User: The target is a bacterial glutathione transferase.
Target sequence: MTLELYHAHISTCSQKVRLCLAEKGLDFVSHPIDFATRQHLSDDYLALNPNGVVPTLVDGGAPVIDSSVICEYLDEAYPDEGARLLPADPLGRARVRAWLRYIEEVPTSAIRMPSFNSLFKGFLIGIGQEGREAYIARTPLRKDLYRKFGDSGFSDEDVESARARLRACLERMQTSLSGNAWLAGDTLTLADICVLPTLVRMEDIGMANMWEDLGAVADWYARITARPSFGTAYYDGARVAVGGNTLKPQPREA
Starting binder, a 65-residue minibinder: MKDFSSKDAKELMKEFRKAGNDDSAFARFFIQQLYRIYGDPEAIIKLLKNEDKFKEIILSLLDFF

A model of the two together, with the target as the first chain:
Amino acid sequence: MTLELYHAHISTCSQKVRLCLAEKGLDFVSHPIDFATRQHLSDDYLALNPNGVVPTLVDGGAPVIDSSVICEYLDEAYPDEGARLLPADPLGRARVRAWLRYIEEVPTSAIRMPSFNSLFKGFLIGIGQEGREAYIARTPLRKDLYRKFGDSGFSDEDVESARARLRACLERMQTSLSGNAWLAGDTLTLADICVLPTLVRMEDIGMANMWEDLGAVADWYARITARPSFGTAYYDGARVAVGGNTLKPQPREA
Amino acid sequence: MKDFSSKDAKELMKEFRKAGNDDSAFARFFIQQLYRIYGDPEAIIKLLKNEDKFKEIILSLLDFF
């Protein structure tokens, strides 16, 4: 069956699915969302994903939505392709799924405010409160988040709360990795794949120092980013860099 | 990826300054993301010269973070 992925290059949730596809060696037709036209909010796209977000997988015409759900689907539908990313036993699967829920609720959410302040603060301040409110009125899912952005960006209190949640995630990872090669045991699972984009984003916005005292996390990060799947999922233009030279133009792939 | 001409680069930075963004690193990142969609400096300049559309495009990128 033909796999198709609607995704955004820089989206951390899209990166979870690209990593999963790469680890399983699954080919797919790439549909990068045109953010300039707000394609993700078009009638055609909303028919595939009523949440108006990325990613969306289409397998033989059937859409599957929500990044970690897509990853579980891929491992279950293609169990003999590439790496097995969910354990066969029920207890092992439950432990991976508990990680997936935590990852969605905590680090995936928490990275947004630091990212916005790092990348968009000057622009969002410059368009003024009226400009921000006009945009918020048209945003289906993130109104409450965007309303917290004030004349100086997200407040120091909100950003520090987000940093504390990210640190709590890193410490939980450190505890698990002190006893295991990977987050959920002896082998790479969807737990590792689904948290990695948060750490990559943290590195890109200058927050990698938050795990420099966590040796098992640092070792894990070096190991997982050395995998061929990382290079496949994080192609040119898929990363964000602030204060560095990683944003230099790259040759187009011929 | 093709480089923009000096005239095109100056024109793009002018549009970013109108939107209240003077961060050249962010400007290069954002233009790179547009270039991956359009592949044509003239199309990007035309798009950015529409001030209302330009602000919406930058804000649309927020949806992917």
Both the structures and the binding effects discussed here are computed, by judging interfaces that a model built, and none of it is measured. Take a first variant with F26T and Q33I in helix 2 and L47Y in helix 3. How does it fare?

Advisor: It comes out behind the starting design in the prediction, so the start remains the best design so far. In the start, the binder's Phe26 lies against the target's Leu119 and Phe120, while Gln33 touches Phe35 and hydrogen-bonds to the backbone of Gly237. Leu47 has only a marginal contact with Ala36. The model doesn't place the variant's new side chains reliably. Threonine probably offers too little greasy surface at 26, but three substitutions came together, so the blame can't be divided.

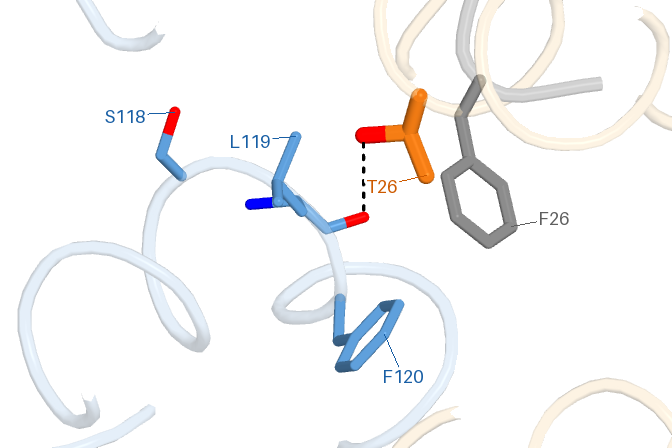
Close-up of F26T, with the old side chain in gray, the new one in orange and the target's Ser118, Leu119 and Phe120 in blue. The close-ups each come from a single predicted structure, whose polar contacts are dashed; the text follows the consensus of the predictions, so the two can differ.

User: Next, S60D and L61F, neighbors in helix 4. What do they do?

Advisor: Nothing clear: the predicted effect is about neutral, and neither substitution is carried forward. The binder's Ser60 rests on the target's Arg38, and Asp60 adds a salt bridge to it, as opposite charges allow. Phe61 keeps all of Leu61's contacts, with Ile10, Phe35 and Phe120. The contacts don't show why the extra salt bridge brings no predicted gain.

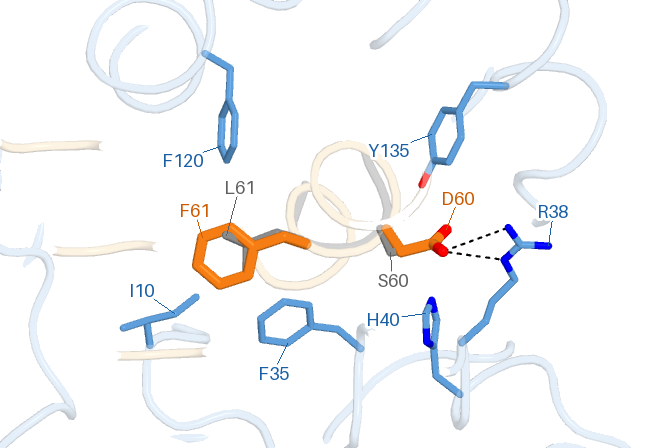
Close-up of S60D and L61F beside the target's Phe35, Arg38 and Phe120.

User: What about I57V in helix 4 with F65W in the loop at the binder's C-terminal end?

Advisor: This variant underperforms in silico, and the start stays in place. Val57 still touches the target's Phe35 and Ala36. Trp65 keeps most of Phe65's contacts and both backbone hydrogen bonds, to Arg112 and Arg142, but trades Val240 for Ser115. The larger tryptophan may fit this spot less well, though the smaller valine could also contribute.

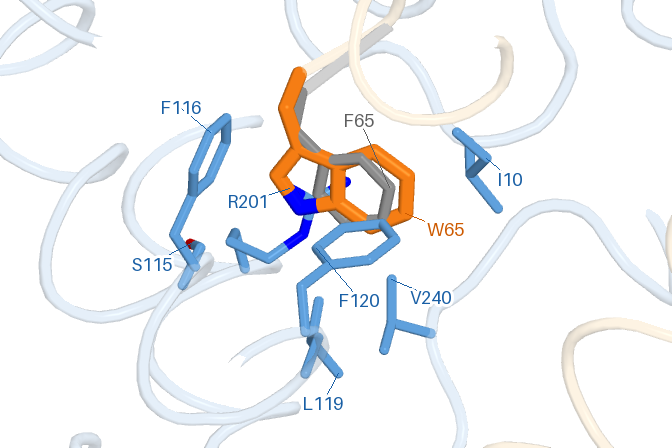
Close-up of F65W among the target's Ile10, Phe116, Phe120, Arg201 and Val240.

User: Then A25K and F26N in helix 2, plus L62P in helix 4?

Advisor: The predicted effect is strongly negative, and nothing is kept. Ala25 had little contact to lose. Phe26 sat on the target's Leu119 and Phe120, and Leu62 on Phe116, Phe120 and Leu124, with a backbone hydrogen bond to Arg142. No dependable placement emerges for the replacements. Proline tends to disrupt a helix and asparagine is polar, so either could plausibly do harm; the variant can't say which does.

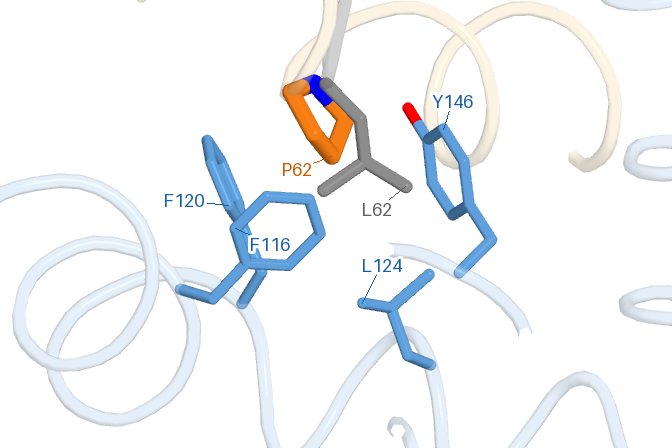
Close-up of L62P near the target's Phe116, Phe120, Leu124 and Tyr146.

User: Try A19Q in helix 1, Q33M in helix 2 and D63E in helix 4. The last keeps the negative charge.

Advisor: Even so, the variant falls far behind in the prediction, and the start is retained. Asp63 hydrogen-bonds to the target's His40, Tyr135 and Tyr146, and its backbone to Arg142. Ala19 touches Phe123, and Gln33 has its contacts with Phe35 and Gly237. None of the three new side chains is placed with confidence. Glutamate's extra length may not suit the crowded polar site at 63, but that remains an inference from a triple change.

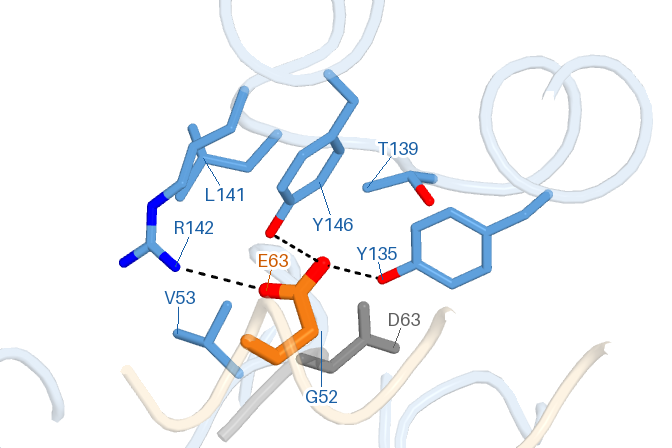
Close-up of D63E with the target's Tyr135, Thr139, Arg142 and Tyr146.

User: And L61F together with L62M, both in helix 4?

Advisor: This one outperforms the start in silico, and both substitutions carry forward into the best design so far. Phe61 again holds the target's Ile10, Phe35 and Phe120. Met62 keeps Leu62's contacts with Phe116, Phe120 and Leu124, plus the backbone hydrogen bond to Arg142, and also reaches Tyr146. Methionine's longer, flexible side chain may account for that added contact, though the gain belongs to the pair.

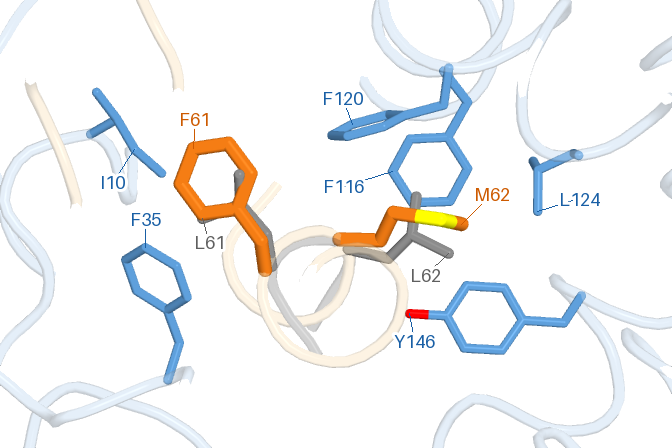
Close-up of L61F and L62M against the target's Phe35, Phe116, Phe120, Leu124 and Tyr146.

User: On that new background, what happens with F30Y in helix 2 and S60L in helix 4?

Advisor: The pair comes out behind, so neither is kept. Tyr30 still touches the target's Phe35, as Phe30 did. Ser60 now hydrogen-bonds to the backbone of Phe35; Leu60 loses that bond while adding contact with His40. Leucine's side chain can't hydrogen-bond, which may be part of the cost.

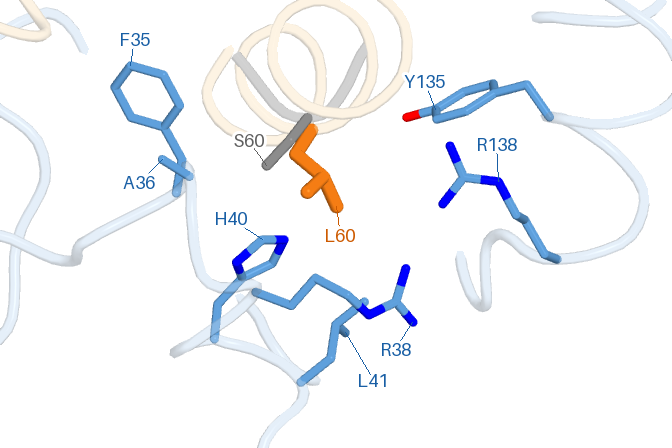
Close-up of S60L near the target's Phe35, Arg38 and His40.

User: How about L34I in helix 2 with F65N in the C-terminal loop?

Advisor: The predicted effect is strongly negative, and the best design so far is unchanged. Leu34 lies on the target's Phe35, while Phe65 covers a broad patch including Ile10, Phe116, Phe120 and Val240. Neither replacement settles into a trustworthy position. Polar asparagine is likely a poor match for that greasy patch, while L34I is a mild change whose share is unknown.

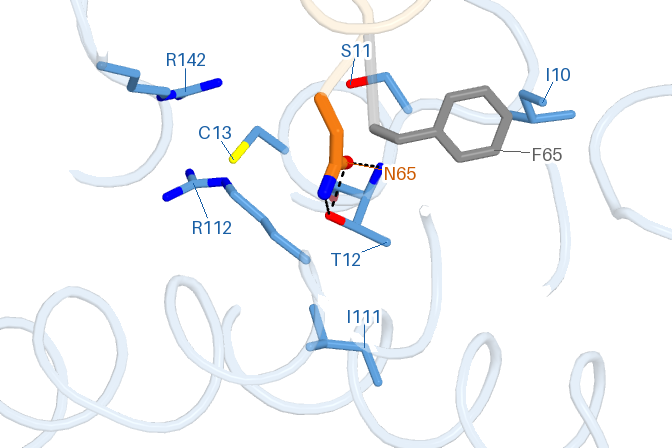
Close-up of F65N with the target's Ile10, Ile111, Arg112 and Arg142.

User: Then L34G in helix 2 and I58M in helix 4?

Advisor: Far behind in the prediction, and not adopted. Gly34 has no lasting contact with the target, where Leu34 touched Phe35. Met58 keeps Phe123 but loses Phe120, and Asp63 loses its hydrogen bond to Tyr146. Removing the whole side chain at 34 probably hurts, although I58M may add to the damage.

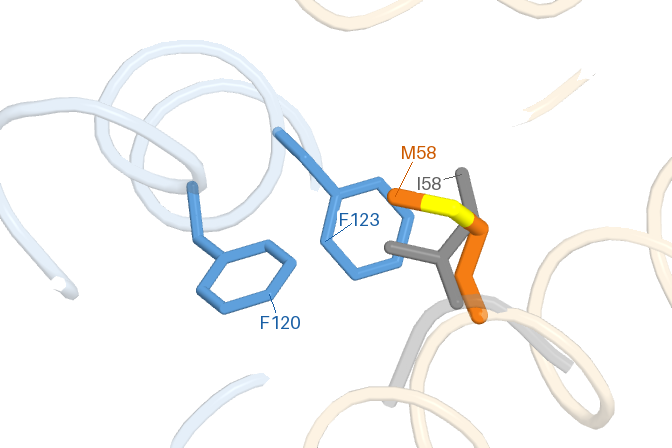
Close-up of I58M beside the target's Phe120 and Phe123.

User: Next come M62V in helix 4 and F65L in the loop after it. Both stay hydrophobic.

Advisor: The variant underperforms in silico, so Met62 and Phe65 remain. Val62 makes the same side-chain contacts as Met62 but loses the backbone hydrogen bond to the target's Arg142. Leu65 gives up Ile10, Arg201 and Val240, along with the backbone hydrogen bond to Arg112. A smaller side chain without a ring probably covers less of this patch.

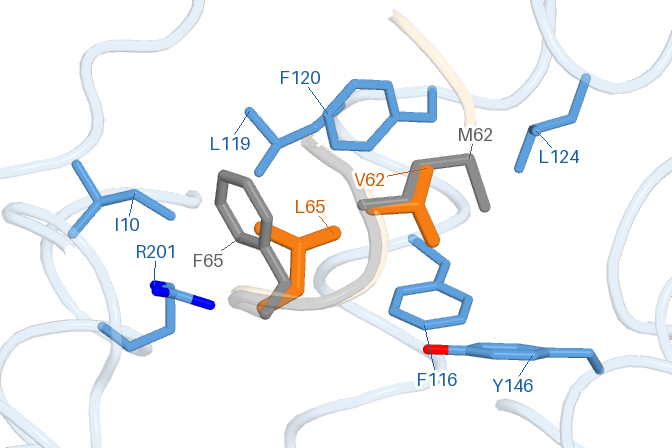
Close-up of M62V and F65L with the target's Ile10, Phe116, Phe120, Tyr146 and Arg201.

User: What about A9M in helix 1 with F26M in helix 2?

Advisor: The prediction puts it level with the best design so far, and it is not carried forward. Residue 9 has no steady contact with the target either way. Met26 stays on Leu119 and Phe120, just as Phe26 did. Methionine is also large and nonpolar, which may be why it is tolerated here.

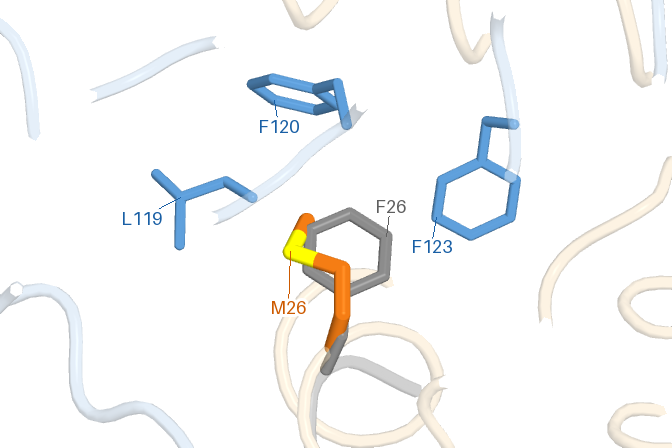
Close-up of F26M against the target's Leu119, Phe120 and Phe123.

User: And F4A near the start of the chain, with F61A and F64R in helix 4?

Advisor: The predicted effect is negative by a wide margin, and all three are dropped. Phe4 had only a slight contact with Pro249. Phe61 lay on the target's Ile10, Phe35 and Phe120, and Phe64 on Ala8, Ile33, Phe35, His40 and Val54. The model gives no dependable position for the new residues. Losing bulk at 61 and putting a charge into the mostly greasy site at 64 are both plausible causes.

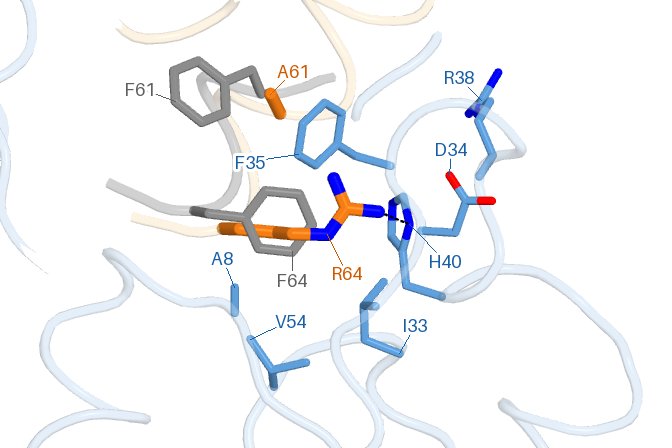
Close-up of F61A and F64R with the target's Ala8, Ile33, Phe35, His40 and Val54.

User: Now two in helix 2: F30I and I37R.

Advisor: They come out behind, and the best design so far stands. Ile30 loses the steady contact that Phe30 had with the target's Phe35. Arg37 forms a salt bridge with Asp34 but no longer touches Phe35. The new charge pair apparently doesn't make up for the lost hydrophobic contact, though the two substitutions can't be separated.

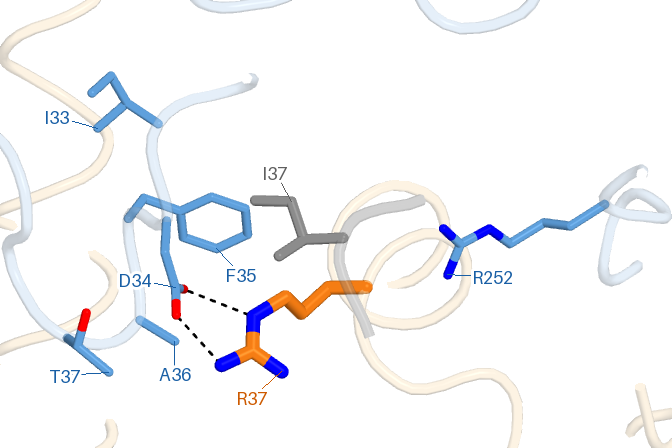
Close-up of I37R near the target's Asp34, Phe35 and Ala36.

User: How do A19L in helix 1, L34F in helix 2 and D63S in helix 4 do together?

Advisor: The predicted effect is negative, so none is adopted. Leu19 still meets the target's Phe123, and Phe34 still meets Phe35. Ser63, however, keeps only the hydrogen bond to His40, losing those to Tyr135 and Tyr146 and the backbone one to Arg142. Serine is shorter and uncharged, which may explain the thinner network.

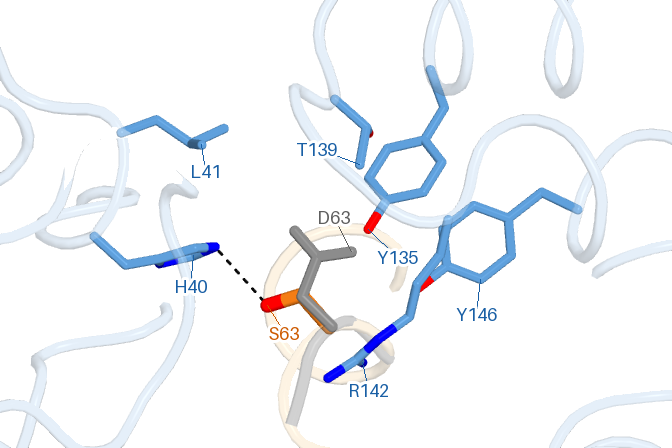
Close-up of D63S with the target's His40, Tyr135, Arg142 and Tyr146.

User: Then S60T in helix 4 with F65V in the C-terminal loop?

Advisor: This variant also underperforms in silico, leaving the best design so far as it was. Thr60 still touches the target's Phe35 and Arg38 but loses the hydrogen bond to Phe35's backbone. Val65 gives up contact with Ile10 and Val240, and its backbone bonds to Arg201 instead of Arg112. Valine's smaller size is a likely factor, but the whole binder also shifts, which blurs the cause.

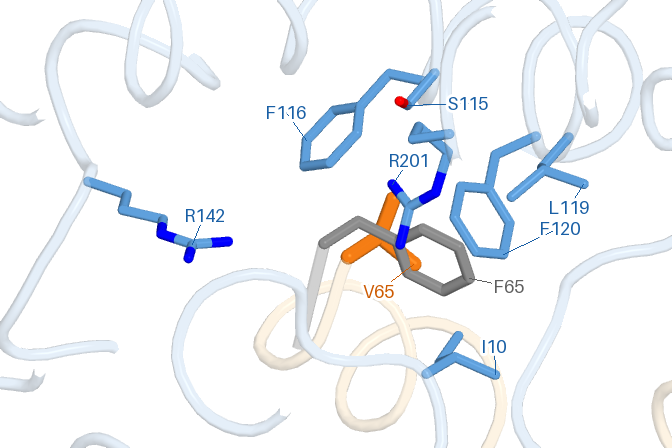
Close-up of F65V among the target's Ile10, Phe116, Phe120, Arg142 and Arg201.

User: What about N21L in the loop before helix 2, R36M in helix 2 and F64L in helix 4?

Advisor: It comes out ahead in the prediction, and all three substitutions join the best design so far. Leu21 meets the target's Phe123, where Asn21 had only a faint contact with Leu119. Met36 gives up Arg36's salt bridge with Asp236 but gains contact with His9. Leu64 keeps Ala8, Ile33, Phe35 and His40, losing only Val54. The greasy contact at 21 may help, but no single substitution can claim the gain.

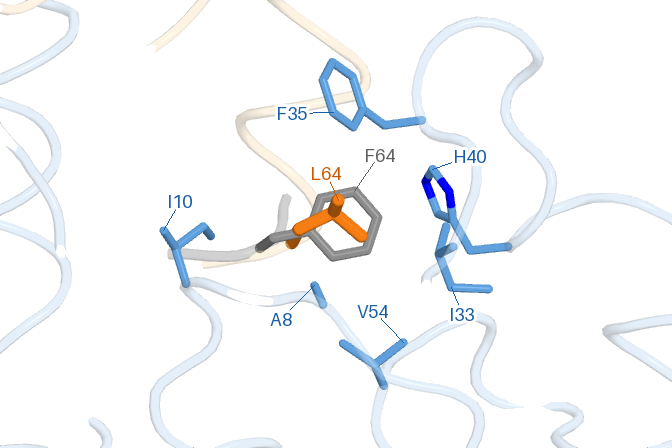
Close-up of F64L with the target's Ala8, Ile33, Phe35, His40 and Val54.

User: On that background, Y38K in helix 2 with F54G and S60D in helix 4?

Advisor: The variant falls behind, and none of it is kept. Lys38 makes a salt bridge with the target's Asp34 in place of Tyr38's hydrogen bond, but loses Ala36. Residue 54 has no steady contact before or after. Asp60 gains salt bridges with Arg38 and Arg138 while losing Ser60's hydrogen bond to Phe35's backbone. The contacts don't settle why the result is worse; the new charge pairs evidently don't suffice.

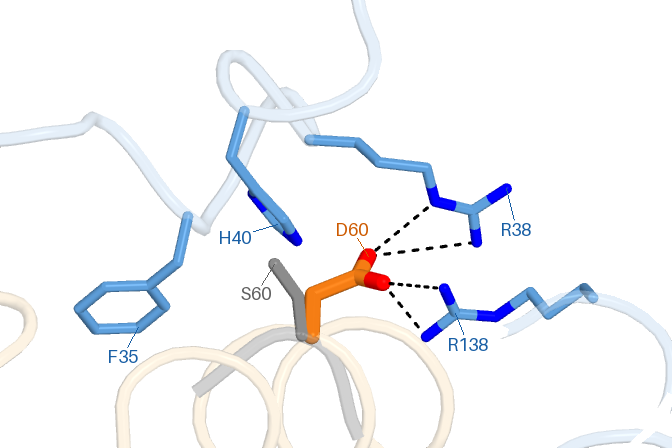
Close-up of S60D near the target's Phe35, Arg38, His40 and Arg138.

User: Which design is the overall best, then?

Advisor: The one carrying N21L, R36M, L61F, L62M and F64L, which is predicted to be far better than the start.
Final sequence: MKDFSSKDAKELMKEFRKAGLDDSAFARFFIQQLYMIYGDPEAIIKLLKNEDKFKEIILSFMDLF

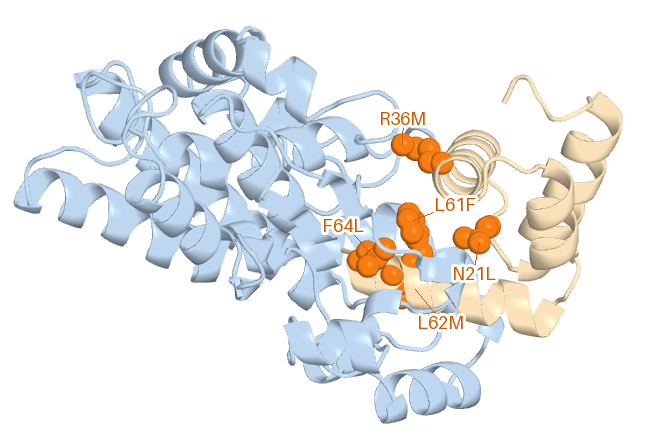
The whole final complex, with the target in pale blue, the binder in pale orange and the side chains that differ from the start as orange spheres.

User: So what does this target want from a binder?

Advisor: The predictions favor a hydrophobic face built from helices 2 and 4 and the C-terminal loop, set around the target's Phe35, Phe116, Leu119, Phe120 and Phe123. Most variants combined substitutions, so these lessons are tendencies rather than proofs.

Position 65 favors phenylalanine: tryptophan, leucine, valine and asparagine all appear in variants that fall behind. Position 26 favors a large nonpolar side chain, with methionine about as good as phenylalanine, while threonine and asparagine appear in losing variants. At 61, phenylalanine does at least as well as leucine, and alanine appears in a much worse variant. Methionine at 62 and leucine at 64 belong to winning combinations; proline at 62 and arginine at 64 belong to heavily losing ones. Leucine at 34 and phenylalanine at 30 are also best left alone, since every replacement tried there accompanies a loss.

Polar groups matter at particular points. Aspartate at 63 serves the target's His40 and Tyr135, and neither glutamate nor serine stands in for it in the variants tried. Serine at 60 is the safer choice, as aspartate is neutral at best and leucine and threonine come with losses.

What to avoid, on these predictions, is polarity or charge in the greasy patches, lost bulk at 34, 61 and 65, and trust in a new salt bridge as compensation for lost contacts. Arg36 makes the same point in reverse: its salt bridge was given up in a variant that still came out ahead.